User: The target is a DUF397 domain-containing protein from Streptomyces: MNPVGCDGYEEHPLLHTRVRDTASRGEGELTAVTHELRGDGRSVRIAHIRPASGIEWTTSADNIRAAFEDPGAPTHRTA

The starting binder is an antibody Fv, with heavy (HC) and light (LC) chains: VH: QITLKESGPTLVKPTQTLTLTCTFSGFSLSTSKIGVSWIRQPPGKALEWLASIAGRRPNVYNPSLKSRLTVTKDTSKNQVVLTMTNMDPVDTATYYCARTFGGRFDYWGQGTLVTVSS VL: DIQMTQSPSSLSTSVGDRVTITCRASQDIYSFLAWYQQKPGKAPKLLIYDASYLQSGVASRFSGSGSGTDFTFTISSLQPEDVATYFCQQKDEKSMTFGQGTKLEIK

Backbone model:
């Protein structure tokens, strides 16, 4: 498990690197992974991704992949 | 254009409750990424983090002070309120509010000095 | 609580010199570390976050490095406007803690 600070921010190994969101198929910089409290009391992991445009989107942290980590992984994808 | 400003009493008697308001502009507390924190600095001493509040995350308190602290927010007014009970002369400090982003404090208010004395 | 030990406590050097300040955490804090500049009578200003990332609008002569327990802050070429006190700040799973500060002066 990745370390989580008291503020709910996770030290994800891909922070500050280019990632792919498998849900949207978009790519950008992973700027944060936050643990959010949902209305039903569950804690969920949210990835915050910033594309070249600068307008961030969010997805489940389970949806992100390294853009360049693995030989079979797609590179430089856009949504 | 991001600003924060602390307001509240500057003189408090021992045992009283301190209430400080942080009024901010240029951002909102609607997401889990952005928060507001309270930090204090006794004269000539290190900074001490007190509490943090954000959208869709639980409030977080300095464990050594948790029983004395409450932080609340009013997102429609862009305000965060700190309440600290049972004030003591050792609590004399400049109190800051700061925007919190990724465990860091990227914009700070100018601070307000709170003196606790009889 | 994690203790942050910052050294040196004060430093006097010349314009153009390289400045190095260190922080040591009493336990592993990964890369959860930021550096701040504070001038007298003013609030701190964030310079470096996540150990090594430069805050937007901050001069490139400022940098940070390290992970785990040992962290270093560097000014590559000291400028007159860099006279200030510098603080490190960590977070862990329980709290956020600041170093005691390093007062930087020019000879």
């Amino acid at each position: 498990m990745n370390p989580v600070g008291c503020d709910g921010y996770e030290e994800h190994p891909l922070l500050h690197t280019r990632v792919r969101d498998t849900a949207s198929r978009g790519e950008g910089e992973l700027t944060a992974v936050t643990h959010e409290l949902r209305g039903d009391g569950r804690s969920v992991r949210i990835a915050h991704i910033r594309p070249a445009s600068g307008i961030e989107w969010t997805t489940s942290a389970d949806n992100i992949r390294a853009a360049f980590e693995d030989p079979g992984a797609p590179t430089h994808r856009t949504a | 254009q991001i600003t924060l400003k602390e307001s509240g009493p500057t003189l408090v008697k021992p045992t009283q409750t301190l209430t400080l308001t942080c009024t901010f502009s240029g951002f909102s507390l609607s997401t889990s990424k952005i928060g507001v924190s309270w930090i204090r600095q006794p004269p000539g001493k290190a900074l001490e983090w007190l509490a943090s509040i954000a959208g869709r995350r639980p409030n977080v308190y300095n464990p050594s002070l948790k029983s004395r602290l409450t932080v609340t927010k009013d997102t429609s007014k862009n305000q965060v309120v700190l309440t600290m009970t049972n004030m003591d002369p050792v609590d004399t400090a400049t109190y800051y509010c700061a925007r919190t982003f990724g465990g860091r404090f990227d914009y700070w208010g100018q601070g307000t000095l709170v003196t606790v004395s009889s | 609580d994690i203790q942050m030990t910052q050294s040196p406590s004060s430093l006097s050097t010349s314009v153009g010199d390289r400045v190095t300040i260190t922080c040591r955490a009493s336990q592993d804090i990964y890369s959860f570390l930021a550096w701040y500049q504070q001038k007298p009578g003013k609030a701190p200003k964030l310079l470096i976050y996540d150990a090594s990332y430069l805050q937007s609008g901050v001069a490139s002569r400022f940098s940070g490095s390290g992970s785990g327990t040992d962290f270093t802050f560097t000014i590559s070429s000291l400028q007159p406007e860099d006279v200030a006190t510098y603080f490190c700040q960590q977070k862990d799973e329980k709290s956020m803690t600041f170093g005691q500060g390093t007062k930087l002066e020019i000879k």

Where is the site?

Reply: It spans the target's N-terminal loop, from Pro3 to Glu11, along with Glu56 and strand residues including His16, Thr31, Glu36, Leu37 and His48. Numbering is sequential along each chain, and binder residues carry HC or LC. All structures and binding changes here are computed predictions, not measurements.

User: Would LC glutamate 93 to serine be expected to beat the starting design at binding?

Reply: Probably not; they are predicted to be even. Either side chain only grazes target Val4, Gly5 and Cys6 from CDR-L3, so little seems at stake. The start remains the running best.

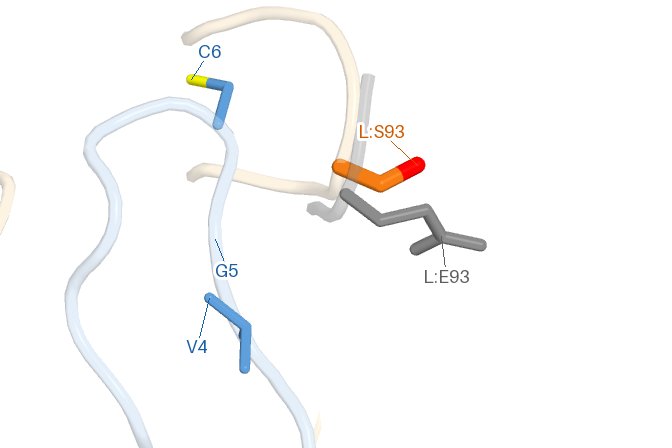
LC glutamate 93 to serine, with the old side chain gray, the new one orange and target Val4, Gly5 and Cys6 blue. Dashes in these pictures mark polar contacts in a single prediction; only those that persist from model to model count as bonds in the text.

User: Does HC lysine 33 to tyrosine, with LC methionine 96 to histidine, improve or worsen modelled binding?

Reply: It greatly worsens predicted binding. In CDR-H1, HC Lys33 forms a salt bridge with target Glu56 and hydrogen-bonds to Thr31, while LC Met96 in CDR-L3 rests against target Cys6 and Asp7. The candidate cannot be placed reliably, so its contacts are unknown, and neither substitution can be singled out.

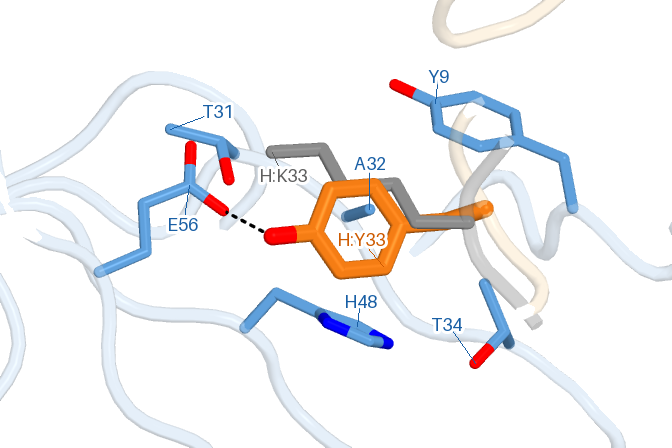
HC lysine 33 to tyrosine, with target Tyr9, Thr31, His48 and Glu56.

User: Predict the consequence of HC arginine 56 to tyrosine for target engagement.

Reply: Stronger engagement is expected, making this the running best. The CDR-H2 position keeps its packing against target Glu36 and its backbone pairing with Leu37, and adds a hydrogen bond to the Asp7 backbone. HC Arg57 shifts its hydrogen bond from that backbone to target His35's, while HC Ser32 loses its bond to Thr34. Tyrosine may help by spanning strand and loop.

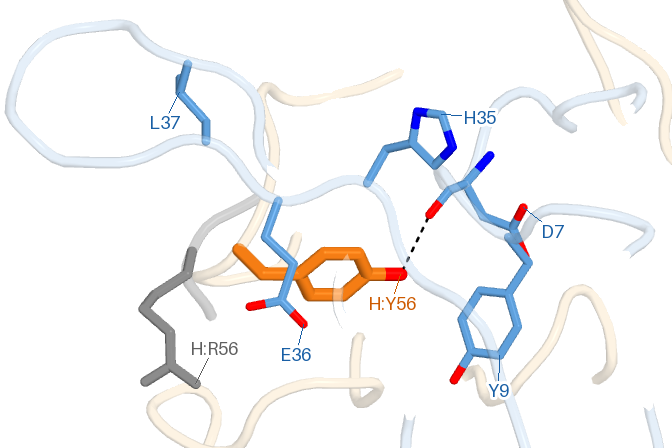
HC arginine 56 to tyrosine, with target Asp7, His35, Glu36 and Leu37.

User: Would HC lysine 33 to tyrosine plus LC glutamate 93 to arginine be expected to raise or lower binding?

Reply: Lower it sharply, the prediction says. The lysine's salt bridge to target Glu56 is no longer possible, whereas LC Glu93 has little contact to lose. That casts suspicion on the tyrosine, but no dependable structure emerges, and the arginine could contribute.

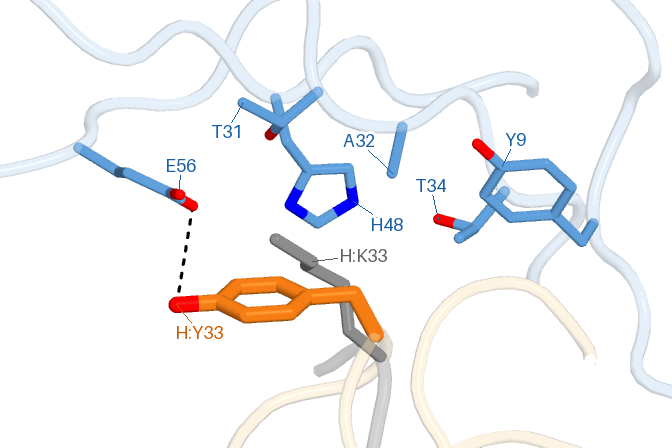
HC lysine 33 to tyrosine, shown with target Tyr9, Ala32, His48 and Glu56.

User: Is HC phenylalanine 101 to aspartate expected to make a stronger or weaker binder?

Reply: Neither; predicted binding is comparable, and phenylalanine stays. Both residues merely brush target Tyr9 from CDR-H3, which may explain the tolerance. HC Arg57 takes over the hydrogen bond to the target's Asp7 backbone from HC Tyr56, at no apparent cost.

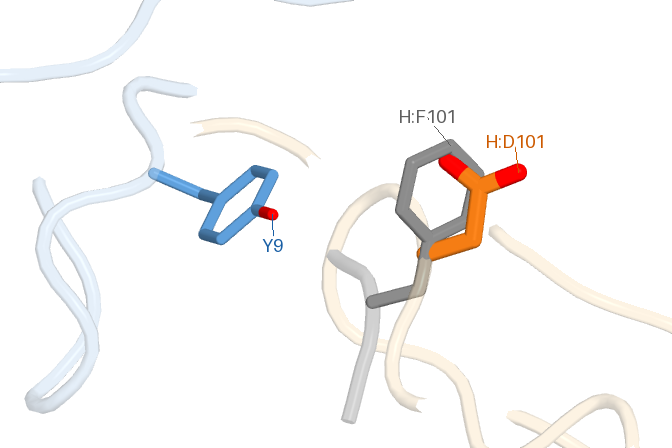
HC phenylalanine 101 to aspartate, with target Tyr9.

User: If LC phenylalanine 32 to tryptophan were built, would it beat the running best?

Reply: Yes, according to the prediction, and it is carried forward. In CDR-L1, phenylalanine leans only on target Glu11. Tryptophan keeps that contact, hydrogen-bonds to Glu11 and reaches Pro3, Val4 and Gly5, although LC Met96 slips off target Asp7. A larger ring with an NH donor appears to suit this loop.

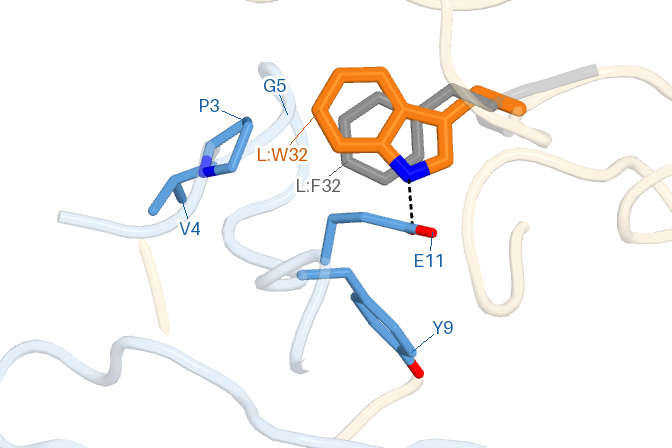
LC phenylalanine 32 to tryptophan, with target Pro3, Val4, Gly5 and Glu11.

User: Can you tell me whether LC tyrosine 53 to histidine improves or worsens computed binding?

Reply: Neither; it is predicted to be neutral and is not kept. The CDR-L2 tyrosine lies against target His16, whereas histidine finds no lasting contact. LC Asp50 also loses its hydrogen bond to His16, suggesting this patch contributes little.

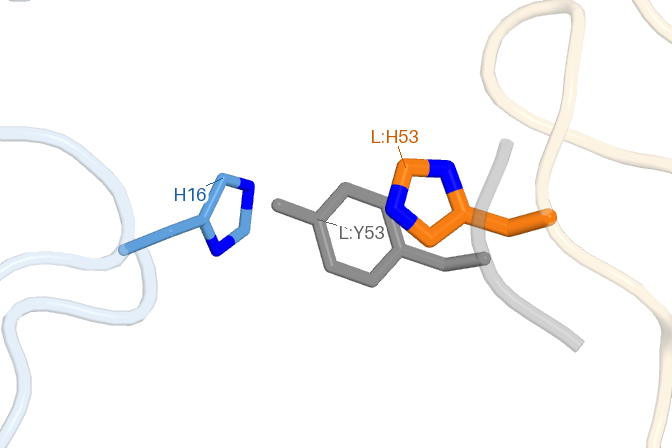
LC tyrosine 53 to histidine, with target His16.

User: What would HC proline 58 to methionine do to engagement?

Reply: No real change is predicted, so the running best stands. Proline in CDR-H2 sits against target Leu37, which methionine hardly reaches. The bond between LC Asp50 and target His16 disappears again without an evident penalty.

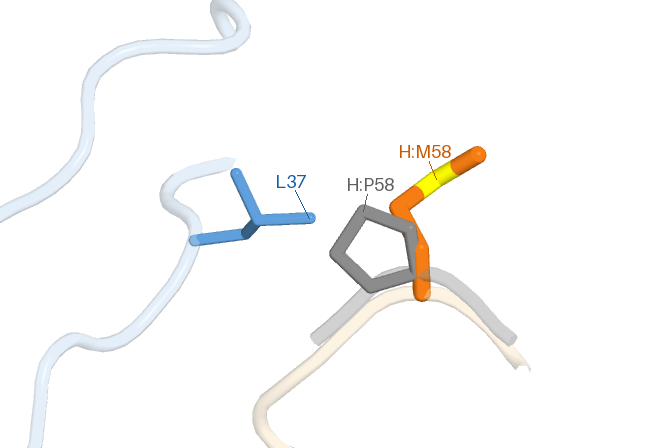
HC proline 58 to methionine, with target Leu37.

User: Is HC glycine 102 to isoleucine with LC lysine 91 to histidine predicted to raise or lower binding?

Reply: It is expected to lower it severely. HC Gly102 in CDR-H3 hydrogen-bonds through its backbone to target Tyr9, and LC Lys91 in CDR-L3 forms a salt bridge with target Asp7. Isoleucine may crowd the loop, and a mostly neutral histidine may forfeit the charge pairing, but the modelled complex is too uncertain to tell.

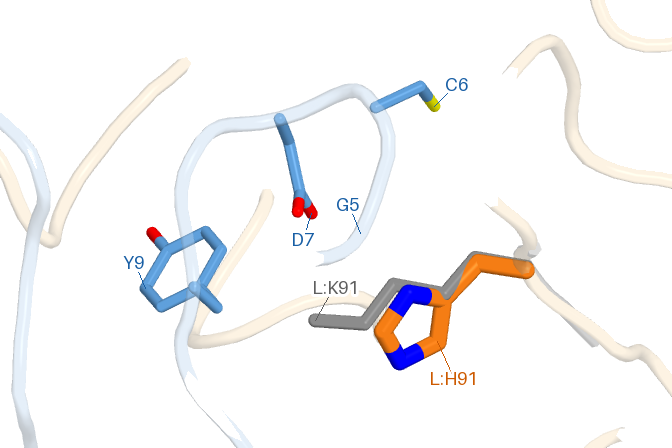
LC lysine 91 to histidine, with target Gly5, Cys6, Asp7 and Tyr9.

User: Is the binder expected to be stronger or weaker with HC lysine 33 to tyrosine and LC aspartate 92 to asparagine?

Reply: Weaker, by prediction. HC Tyr33 retains the backbone bond to target Tyr9 and contact with His48, but loses the Glu56 salt bridge and Tyr9 packing. HC Tyr56 also lets go of target Asp7 and Glu36. In CDR-L3, LC Asn92 preserves the backbone pairing with target Cys6. The visible losses are on HC, though either substitution could matter.

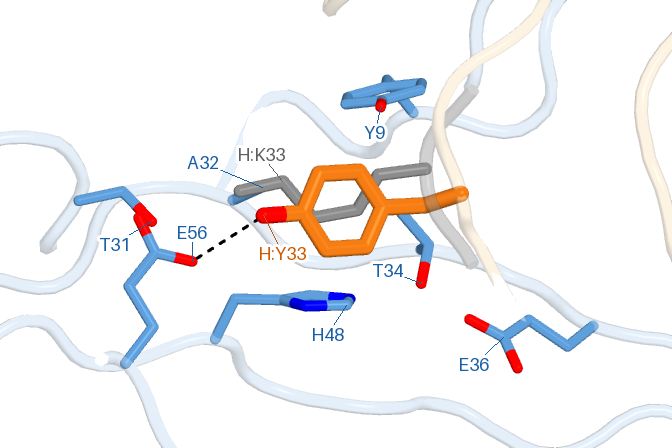
HC lysine 33 to tyrosine, with target Tyr9, Glu36, His48 and Glu56.

User: Would LC aspartate 92 to methionine outdo the running best?

Reply: Probably not; it is predicted to fall far short. The backbone bond to target Cys6 survives, and the only loss is LC Lys91's packing against target Asp7. The contacts do not explain so large a drop.

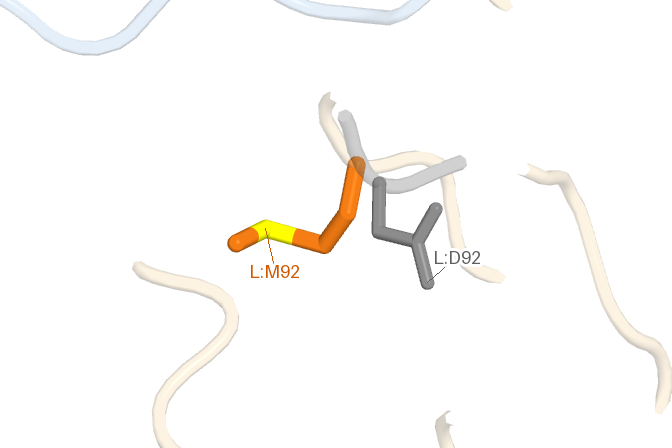
LC aspartate 92 to methionine, with no target residue near enough to draw.

User: Is LC tyrosine 53 to leucine expected to help or hurt binding?

Reply: Neither; the prediction is neutral, and tyrosine stays. Leucine only skims target His16, so the aromatic packing there again looks dispensable.

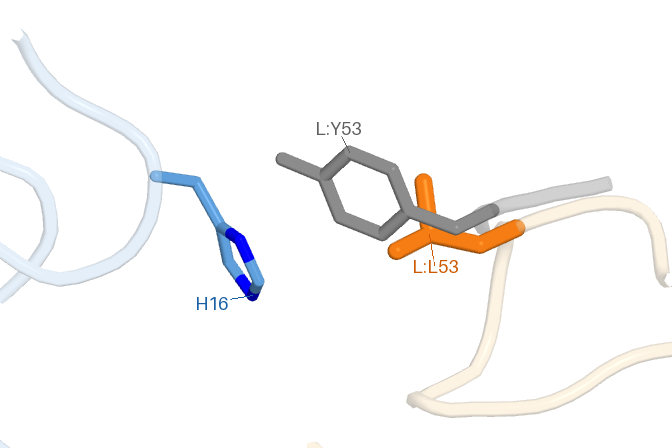
LC tyrosine 53 to leucine, with target His16.

User: Predict how HC proline 58 to asparagine with HC phenylalanine 101 to leucine affects engagement.

Reply: Modelled engagement is stronger, and both join the running best. HC Asn58 has only a glancing contact with target Leu37, where proline packs, and HC Leu101 is as marginal to target Tyr9 as phenylalanine. These contacts leave the gain unexplained, and neither substitution can take sole credit.

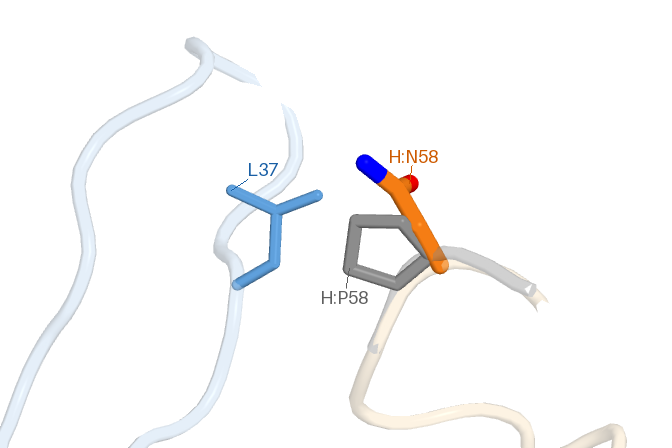
HC proline 58 to asparagine, with target Leu37.

User: Relative to the running best, would HC lysine 33 to tyrosine alone be expected to raise or lower binding?

Reply: It is predicted to lower it, and by a lot. The backbone bond to target Tyr9 persists, but the Glu56 salt bridge, Thr31 hydrogen bond and Tyr9 packing vanish, and HC Tyr56 loses target Asp7 and Glu36. This candidate isolates the substitution, suggesting that the site favors a flexible, positive side chain over a bulky neutral ring.

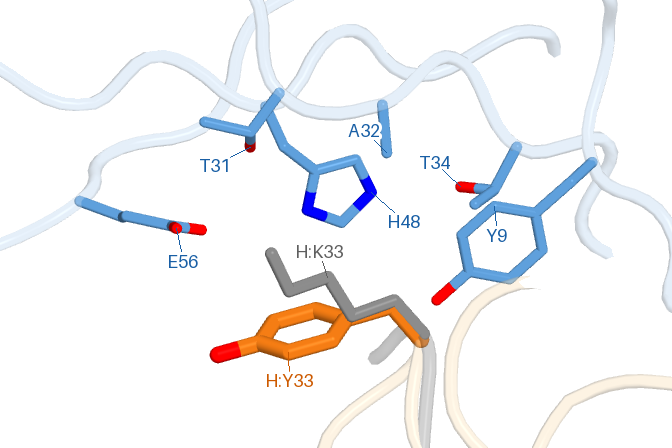
HC lysine 33 to tyrosine, beside target Tyr9, Thr31, His48 and Glu56.

User: Would HC tyrosine 56 to glutamate be predicted to give a stronger or weaker binder?

Reply: Much weaker, as modelled. Backbone pairing with target Leu37 holds, but the position loses its Asp7 hydrogen bond and trades packing against Glu36 for a negative charge beside it. Repulsion is a plausible cause.

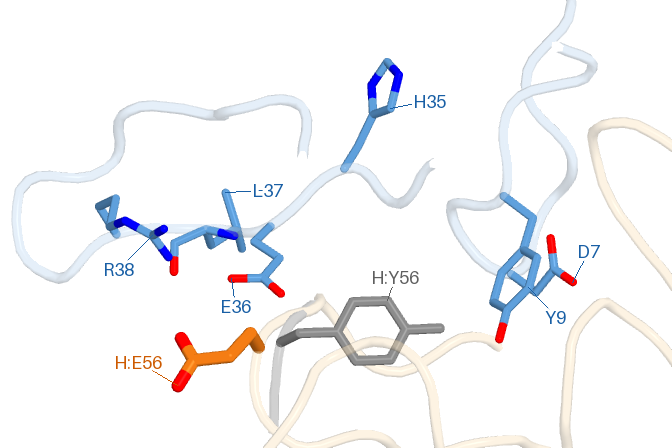
HC tyrosine 56 to glutamate, with target Asp7, Glu36, Leu37 and Arg38.

User: Assuming HC valine 60 to tryptophan with LC tyrosine 53 to histidine were built, would it beat the running best?

Reply: Probably not; it is expected to fall short. In CDR-H2, tryptophan keeps valine's contact with target Cys6, bonds to its backbone and reaches Asp7. However, HC Lys33 loses its packing against target Tyr9, HC Arg57 loses its His35 bond, and the LC contacts with target His16 go. Since the histidine alone looks neutral in an earlier candidate, tryptophan's bulk is the likelier cause.

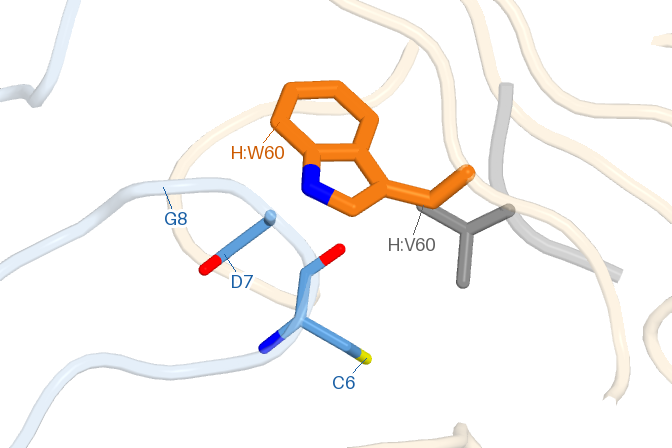
HC valine 60 to tryptophan, with target Cys6, Asp7 and Gly8.

User: Which design ranks best overall?

Reply: The one combining HC Tyr56, HC Asn58, HC Leu101 and LC Trp32. It has a confidently modelled interface and is predicted to bind far better than the start: VH: QITLKESGPTLVKPTQTLTLTCTFSGFSLSTSKIGVSWIRQPPGKALEWLASIAGYRNNVYNPSLKSRLTVTKDTSKNQVVLTMTNMDPVDTATYYCARTLGGRFDYWGQGTLVTVSS VL: DIQMTQSPSSLSTSVGDRVTITCRASQDIYSWLAWYQQKPGKAPKLLIYDASYLQSGVASRFSGSGSGTDFTFTISSLQPEDVATYFCQQKDEKSMTFGQGTKLEIK

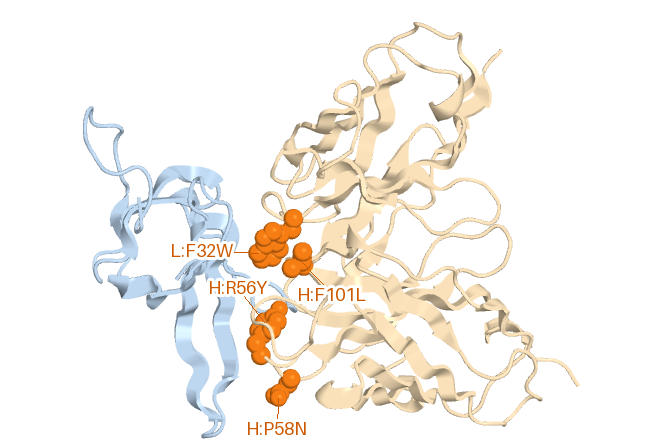
The whole complex, with the target pale blue, the binder pale orange and side chains that differ from the start as orange spheres.

User: What does this target want from a binder?

Reply: The predictions favor a positive lysine at HC 33 facing target Glu56, and aromatics that can hydrogen-bond: tyrosine at HC 56 between target Asp7 and Glu36, and tryptophan at LC 32 against the N-terminal loop. They also favor keeping LC Asp92 and pairing HC Asn58 with HC Leu101, for unclear reasons. Tiny HC Gly102, positive LC Lys91 and hydrophobic HC Val60 and LC Met96 line the target's loop and seem worth retaining, though that evidence comes from paired substitutions. LC 53 and LC 93 appear more forgiving.

The predictions argue against tyrosine at HC 33, negative charge at HC 56, methionine at LC 92 and, less certainly, a large ring at HC 60.